# An antibody Fv against the loops and short helix of Ancylobacter Ivy

A tyrosine on a short helix was the landmark of this site on Ivy, the inhibitor of lysozyme from Ancylobacter. Just before the helix ran a loop carrying lysine, proline and threonine, and a second loop offered valine and tryptophan.

Target sequence: MQAAARLALVLAVGGTLHASPTQAQGTMPARPHLYELISREPYRSTWNRLIAPVLKNDRWLKGARGVWVPLQPVALNGVRVNIYVLCKPTGCVYGKISAIFAADGHRAYGAFRNATGTQILGSPPLAEHKALLAALH

Starting Fv: VH: QVQLVQSGAEVKKPGASVKVSCKASGYNFRFYLINWVRQATGQGLEWMGWITFIGGYTGYAQKFQGRVTMTRNTSISTAYMELSSLRSEDTAVYYCARSYILSFSRGDNYWGQGTTVTVSS VL: QSVLTQPPSVSAAPGQKVTISCSGSSSNTLGNYVSWYQQLPGTAPKLLIYDANKRPSGIPDRFSGSKSGTSATLGITGLQTGDEADYYCGTPDVSLDDGLVFGGGTKLTVL

All structures and binding effects described here were computed, and none was measured. Antibody residues are marked HC (heavy chain) or LC (light chain), and unmarked residues are Ivy's. Numbering is sequential along each chain rather than by an antibody scheme. Each variant was built on and compared with the baseline, the best design up to that point.

## The HC CDR3 loop beside the helix

The first substitution was F to R at HC position 104, where the phenylalanine had rested against V93. With this variant, binding was expected to increase greatly, and it became the baseline. The arginine still touched V93, and the pose shifted. It also lay near R113, a pairing of like charges that should be unfavorable, so the local contacts did not explain the gain.

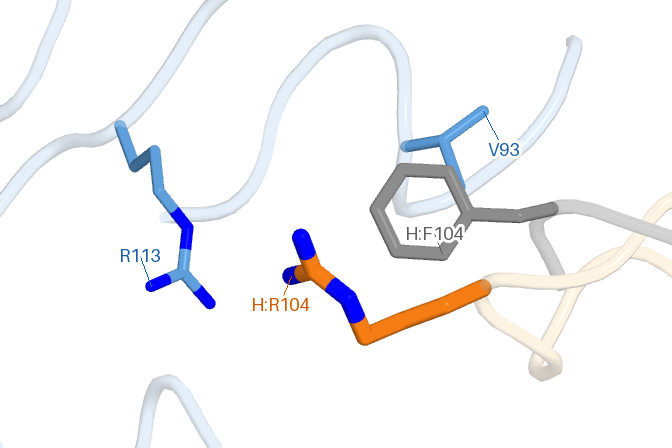
F to R at HC position 104, with the old side chain gray, the new one orange, and Ivy's V93 and R113 blue. Here and below, any dashes link polar atoms that lie close in one sampled model; some don't hold up in repeat predictions, and the text doesn't count them.

The next variant combined R to F at HC position 30, I to T at HC position 101 and D to N at LC position 97. The arginine had touched W68 and the aspartate had grazed T90, while the isoleucine lay against V67 and G91 and made a main-chain hydrogen bond with C92. The change seemed to hurt predicted binding badly. No reliable pose emerged. A small polar threonine may have served the V67 patch poorly, but its effect was not isolated.

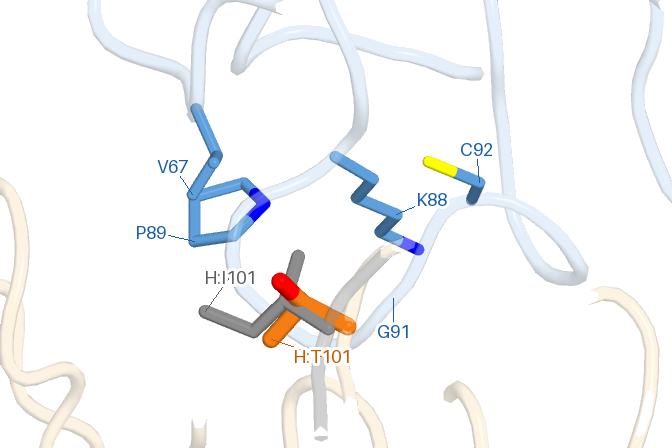
I to T at HC position 101, with Ivy's V67, K88, P89, G91 and C92.

## Around Y94 and P89

Y to F at LC position 33 came with P to Y at LC position 92. Both old residues had touched Y94, and the tyrosine also met V93. Modelled binding went down sharply. The new rings kept those partners, and HC Y57 gained a hydrogen bond to the G66 backbone, so the contacts left the loss unexplained.

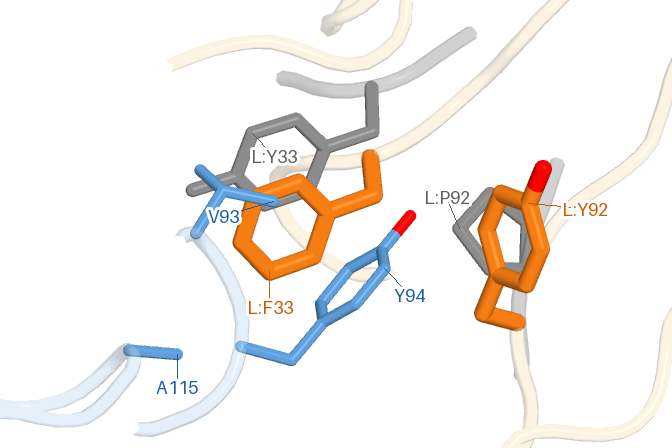
Y to F at LC position 33 and P to Y at LC position 92, with Ivy's V93, Y94 and A115.

Another variant carried N to T at HC position 28, W to S at HC position 50 and P to F at LC position 92. The asparagine had no lasting contact, the tryptophan covered P89 and T90, and the proline met Y94. With these substitutions, the Fv was predicted to bind far worse. It could not be placed with confidence, perhaps because serine left a hollow or phenylalanine crowded Y94.

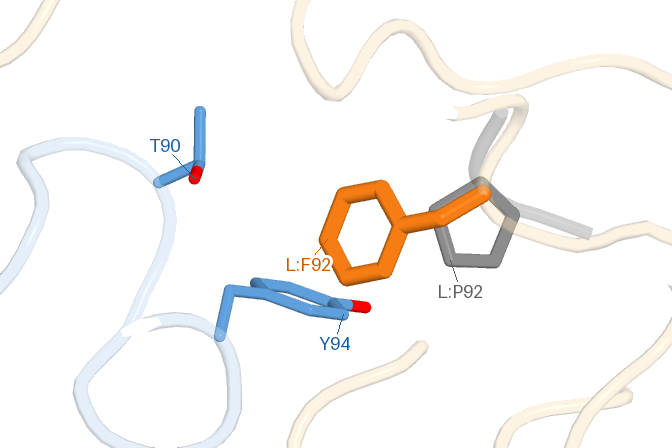
P to F at LC position 92, laid onto the baseline pose beside Ivy's T90 and Y94.

Y to F at HC position 57, whose ring lay across R65, G66 and P89, was paired with P to Y at LC position 92, the proline against Y94. The bottom line was much poorer predicted binding. Without a dependable pose the cause was uncertain, although an aromatic at LC position 92 was a recurring suspect.

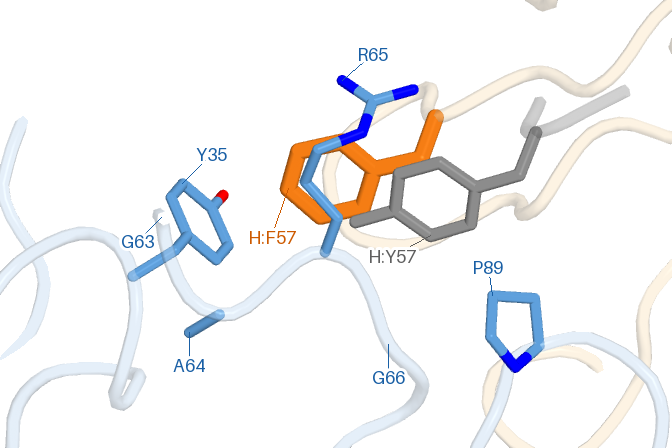
Y to F at HC position 57, with nearby Ivy residues including R65, G66 and P89.

P to Y at LC position 92 was then made alone, again replacing the proline that touched Y94. Binding was expected to decrease relative to the baseline. The tyrosine still met Y94, and HC R106 gained a hydrogen bond to the T90 backbone. Proline restricts the main chain, so it probably held LC CDR3 in a shape that a bulky aromatic could not maintain.

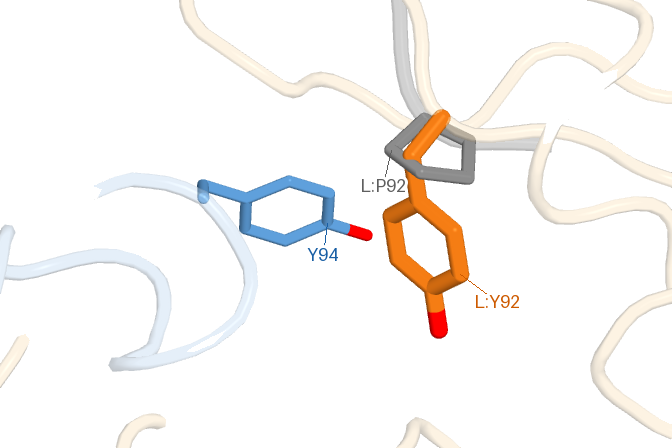
P to Y at LC position 92, beside Ivy's Y94.

## The polar contacts at K88, T90 and Y94

Three substitutions came together: L to F at HC position 33, Y to W at LC position 33 and D to E at LC position 98. The leucine had touched T90, and the tyrosine V93 and Y94. The aspartate had formed a salt bridge with K88, hydrogen-bonded to T90 and leaned on Y94. The combination seemed to hurt greatly in the prediction, and gave no trustworthy pose. Every side chain had grown, which suggested crowding.

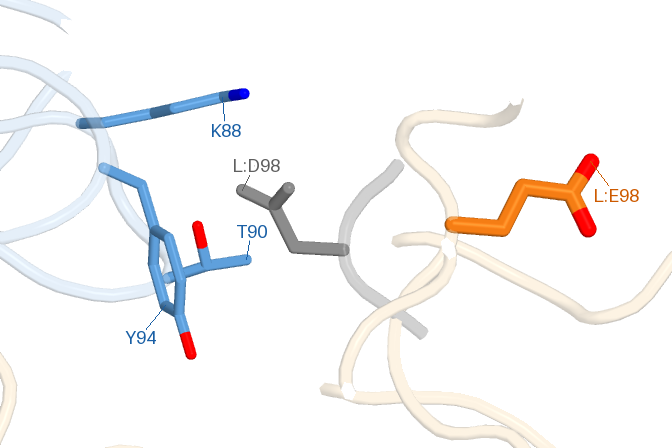
D to E at LC position 98, laid onto the baseline pose with Ivy's K88, T90 and Y94.

Next came R to A at HC position 30, P to V at LC position 92 and D to R at LC position 98, replacing partners of W68, Y94 and K88 respectively. Computed binding fell steeply. No convincing complex was found. A positive charge facing K88 was a plausible cause, though the other substitutions may have contributed.

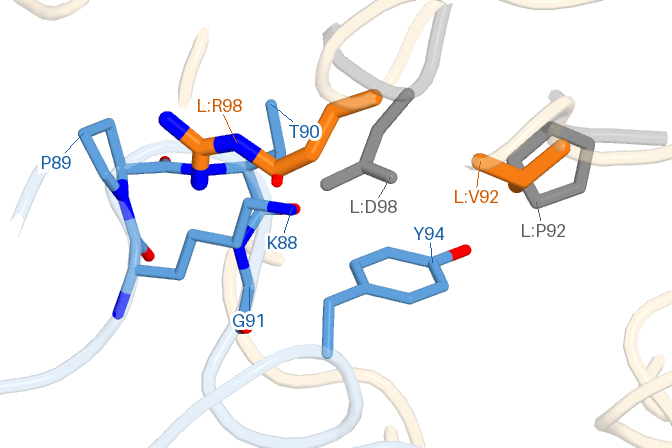
D to R at LC position 98 and P to V at LC position 92, laid onto the baseline pose near Ivy's K88, T90 and Y94.

L to Q at HC position 102, which had touched C92, accompanied D to T at LC position 98, the partner of K88 and T90. The Fv was predicted to bind much worse, and its placement was uncertain. Threonine can hydrogen-bond but cannot form a salt bridge, which may have accounted for part of the loss.

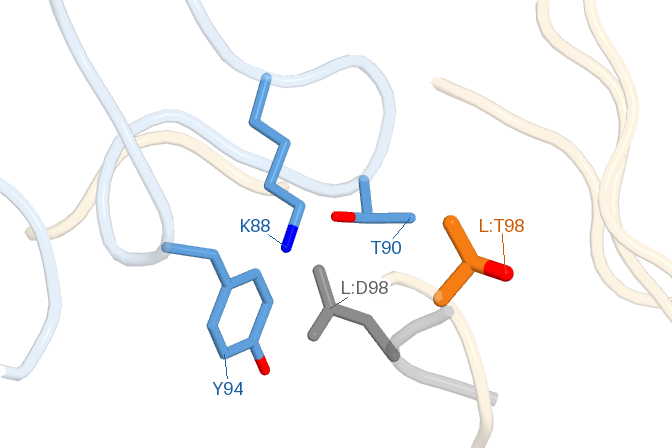
D to T at LC position 98, laid onto the baseline pose with Ivy's K88, T90 and Y94.

R to P at HC position 106 replaced an arginine that lay against Y94 and hydrogen-bonded to it. The verdict was poorer predicted binding. Proline made no lasting contact, the pose shifted, and HC R30 gained a hydrogen bond to the W68 backbone. That bond apparently did not make up for the lost hold on Y94.

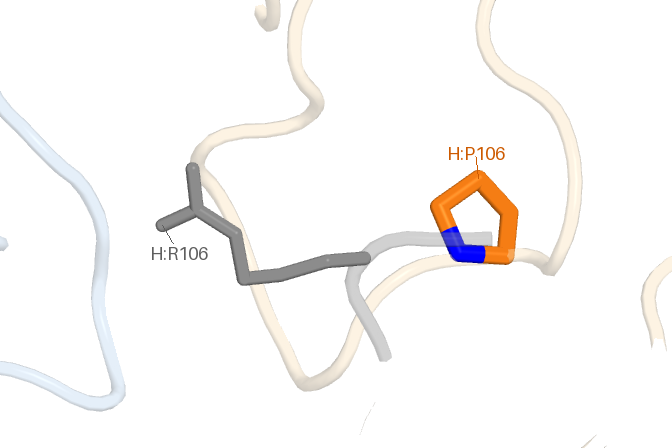
R to P at HC position 106, with the old binder laid onto the new pose and no Ivy residue close enough to draw.

D to A at LC position 98 was made alone, removing the carboxylate that engaged K88 and T90. Binding was expected to decrease greatly, and no credible pose remained. This isolated the aspartate's importance. Since the variant containing glutamate had also suffered, reach may have mattered along with charge.

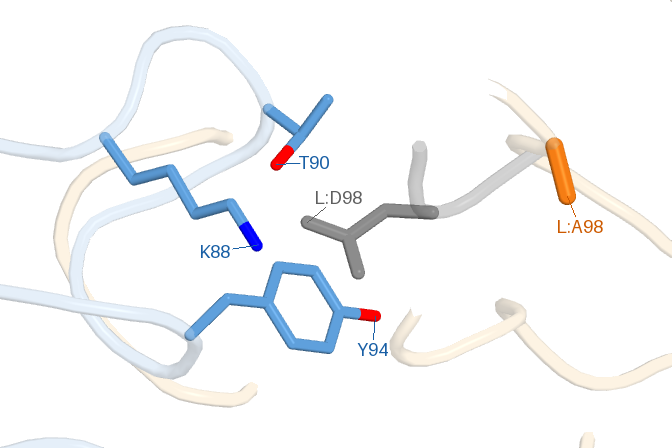
D to A at LC position 98, laid onto the baseline pose with Ivy's K88, T90 and Y94.

## The rings against V67 and V93

F to Y at HC position 31, which touched V67, was combined with Y to F at LC position 33, which touched V93 and Y94. The change seemed to help predicted binding, and both substitutions entered the baseline. Each ring kept its partners, while HC Y57 gained a hydrogen bond to the G66 backbone and the HC T58 backbone gained one to R65. HC CDR2 may have settled more closely, but neither substitution could be credited alone.

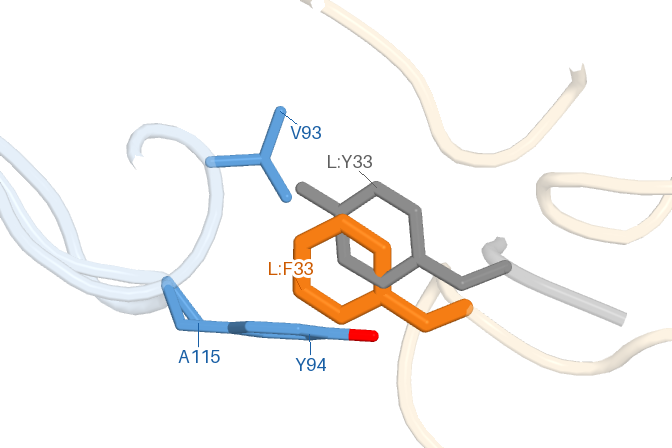
Y to F at LC position 33, with Ivy's V93, Y94 and A115.

The following variant carried T to E at HC position 58, S to L at HC position 105 and F to W at LC position 33. The threonine's backbone had bonded to R65, the serine had brushed V93, and the phenylalanine had met V93 and Y94. Modelled binding dropped a long way. Glutamate only grazed R65, leucine found no steady partner, and tryptophan kept the helix contacts. The lost hydrogen bond or the larger ring could have been responsible.

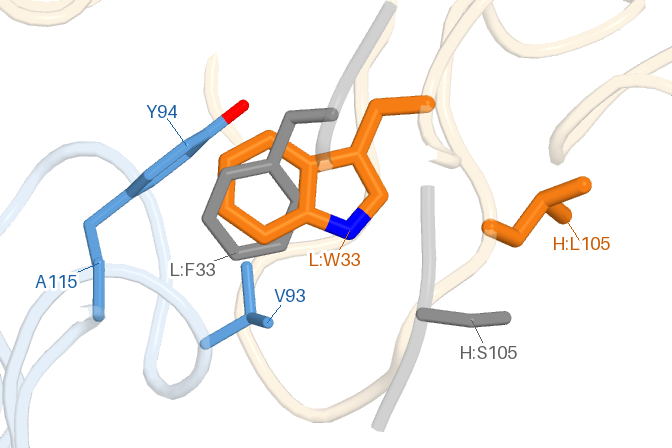
F to W at LC position 33 and S to L at HC position 105, with Ivy's V93, Y94 and A115.

## HC CDR2 across the two loops

L to S at HC position 33, W to V at HC position 50 and T to D at HC position 52 altered residues that together cradled P89 and T90. The Fv was predicted to bind far worse, with no well-defined pose. Shrinking two side chains and placing a charge beside P89 probably spoiled a largely nonpolar fit.

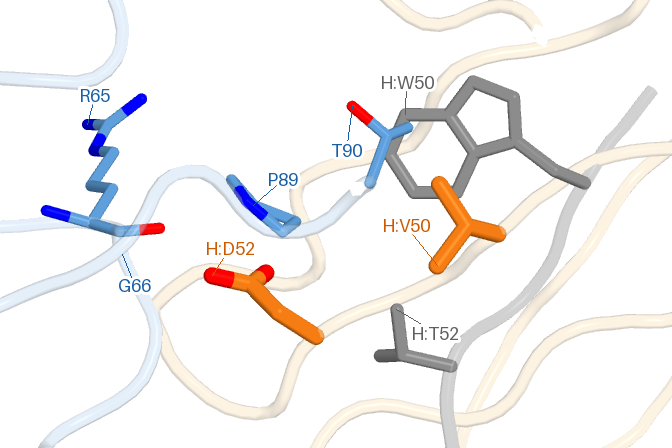
W to V at HC position 50 and T to D at HC position 52, with Ivy's R65, G66, P89 and T90.

I to Q at HC position 54 came with Y to F at HC position 57 and R to K at HC position 104. The isoleucine had touched V67, the tyrosine had spanned R65, G66 and P89, and the arginine by now rested on H137. The bottom line was improved predicted binding, and all three were kept. Glutamine touched V67 and W68 and hydrogen-bonded to the W68 backbone. Phenylalanine kept the ring contacts without the G66 bond, lysine only skimmed V93 and H137, and HC I101 regained contact with G91. The new bond to W68 was a plausible source of the gain, though no variant isolated it.

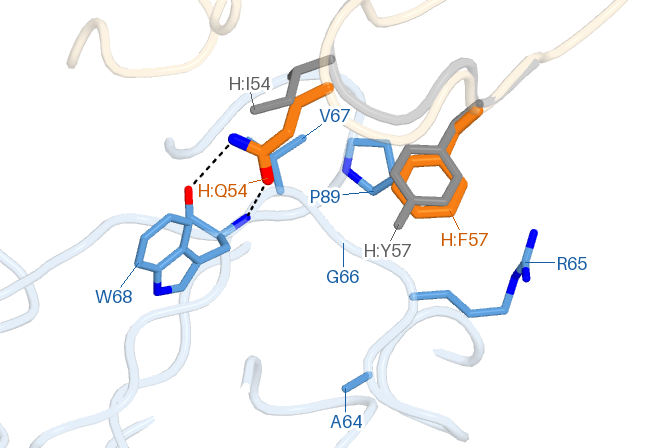
Y to F at HC position 57 and I to Q at HC position 54, with Ivy residues including R65, G66, V67, W68 and P89.

## The whole interface

That variant was the best overall, with a confidently modelled interface and far better predicted binding than the start. Its new residues were HC Y31, HC Q54, HC F57, HC K104 and LC F33.

Final Fv: VH: QVQLVQSGAEVKKPGASVKVSCKASGYNFRYYLINWVRQATGQGLEWMGWITFQGGFTGYAQKFQGRVTMTRNTSISTAYMELSSLRSEDTAVYYCARSYILSKSRGDNYWGQGTTVTVSS VL: QSVLTQPPSVSAAPGQKVTISCSGSSSNTLGNFVSWYQQLPGTAPKLLIYDANKRPSGIPDRFSGSKSGTSATLGITGLQTGDEADYYCGTPDVSLDDGLVFGGGTKLTVL

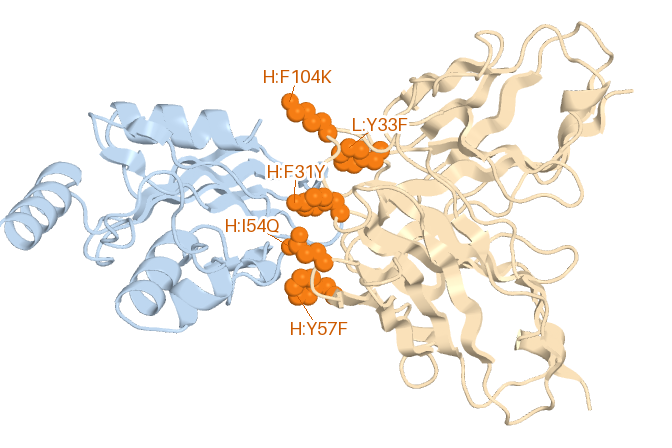
The final complex, with Ivy pale blue, the Fv pale orange and side chains that differ from the start as orange spheres.

The predictions most clearly favored aspartate at LC position 98 for K88 and T90, with proline at LC position 92 and arginine at HC position 106 against Y94. At HC position 104 they preferred arginine to phenylalanine, and the best design carried lysine there.

On the less direct evidence of combined substitutions, they favored keeping HC L33, HC W50 and HC T52 around P89 and T90, and nonpolar HC I101 against V67. They also favored single aromatic rings at HC positions 31 and 57 and LC position 33, and a side chain at HC position 54 able to bond to the W68 backbone. They argued against removing the acid facing K88, putting an aromatic at LC position 92 or proline at HC position 106 and, more tentatively, using tryptophan at LC position 33 or shrinking HC W50.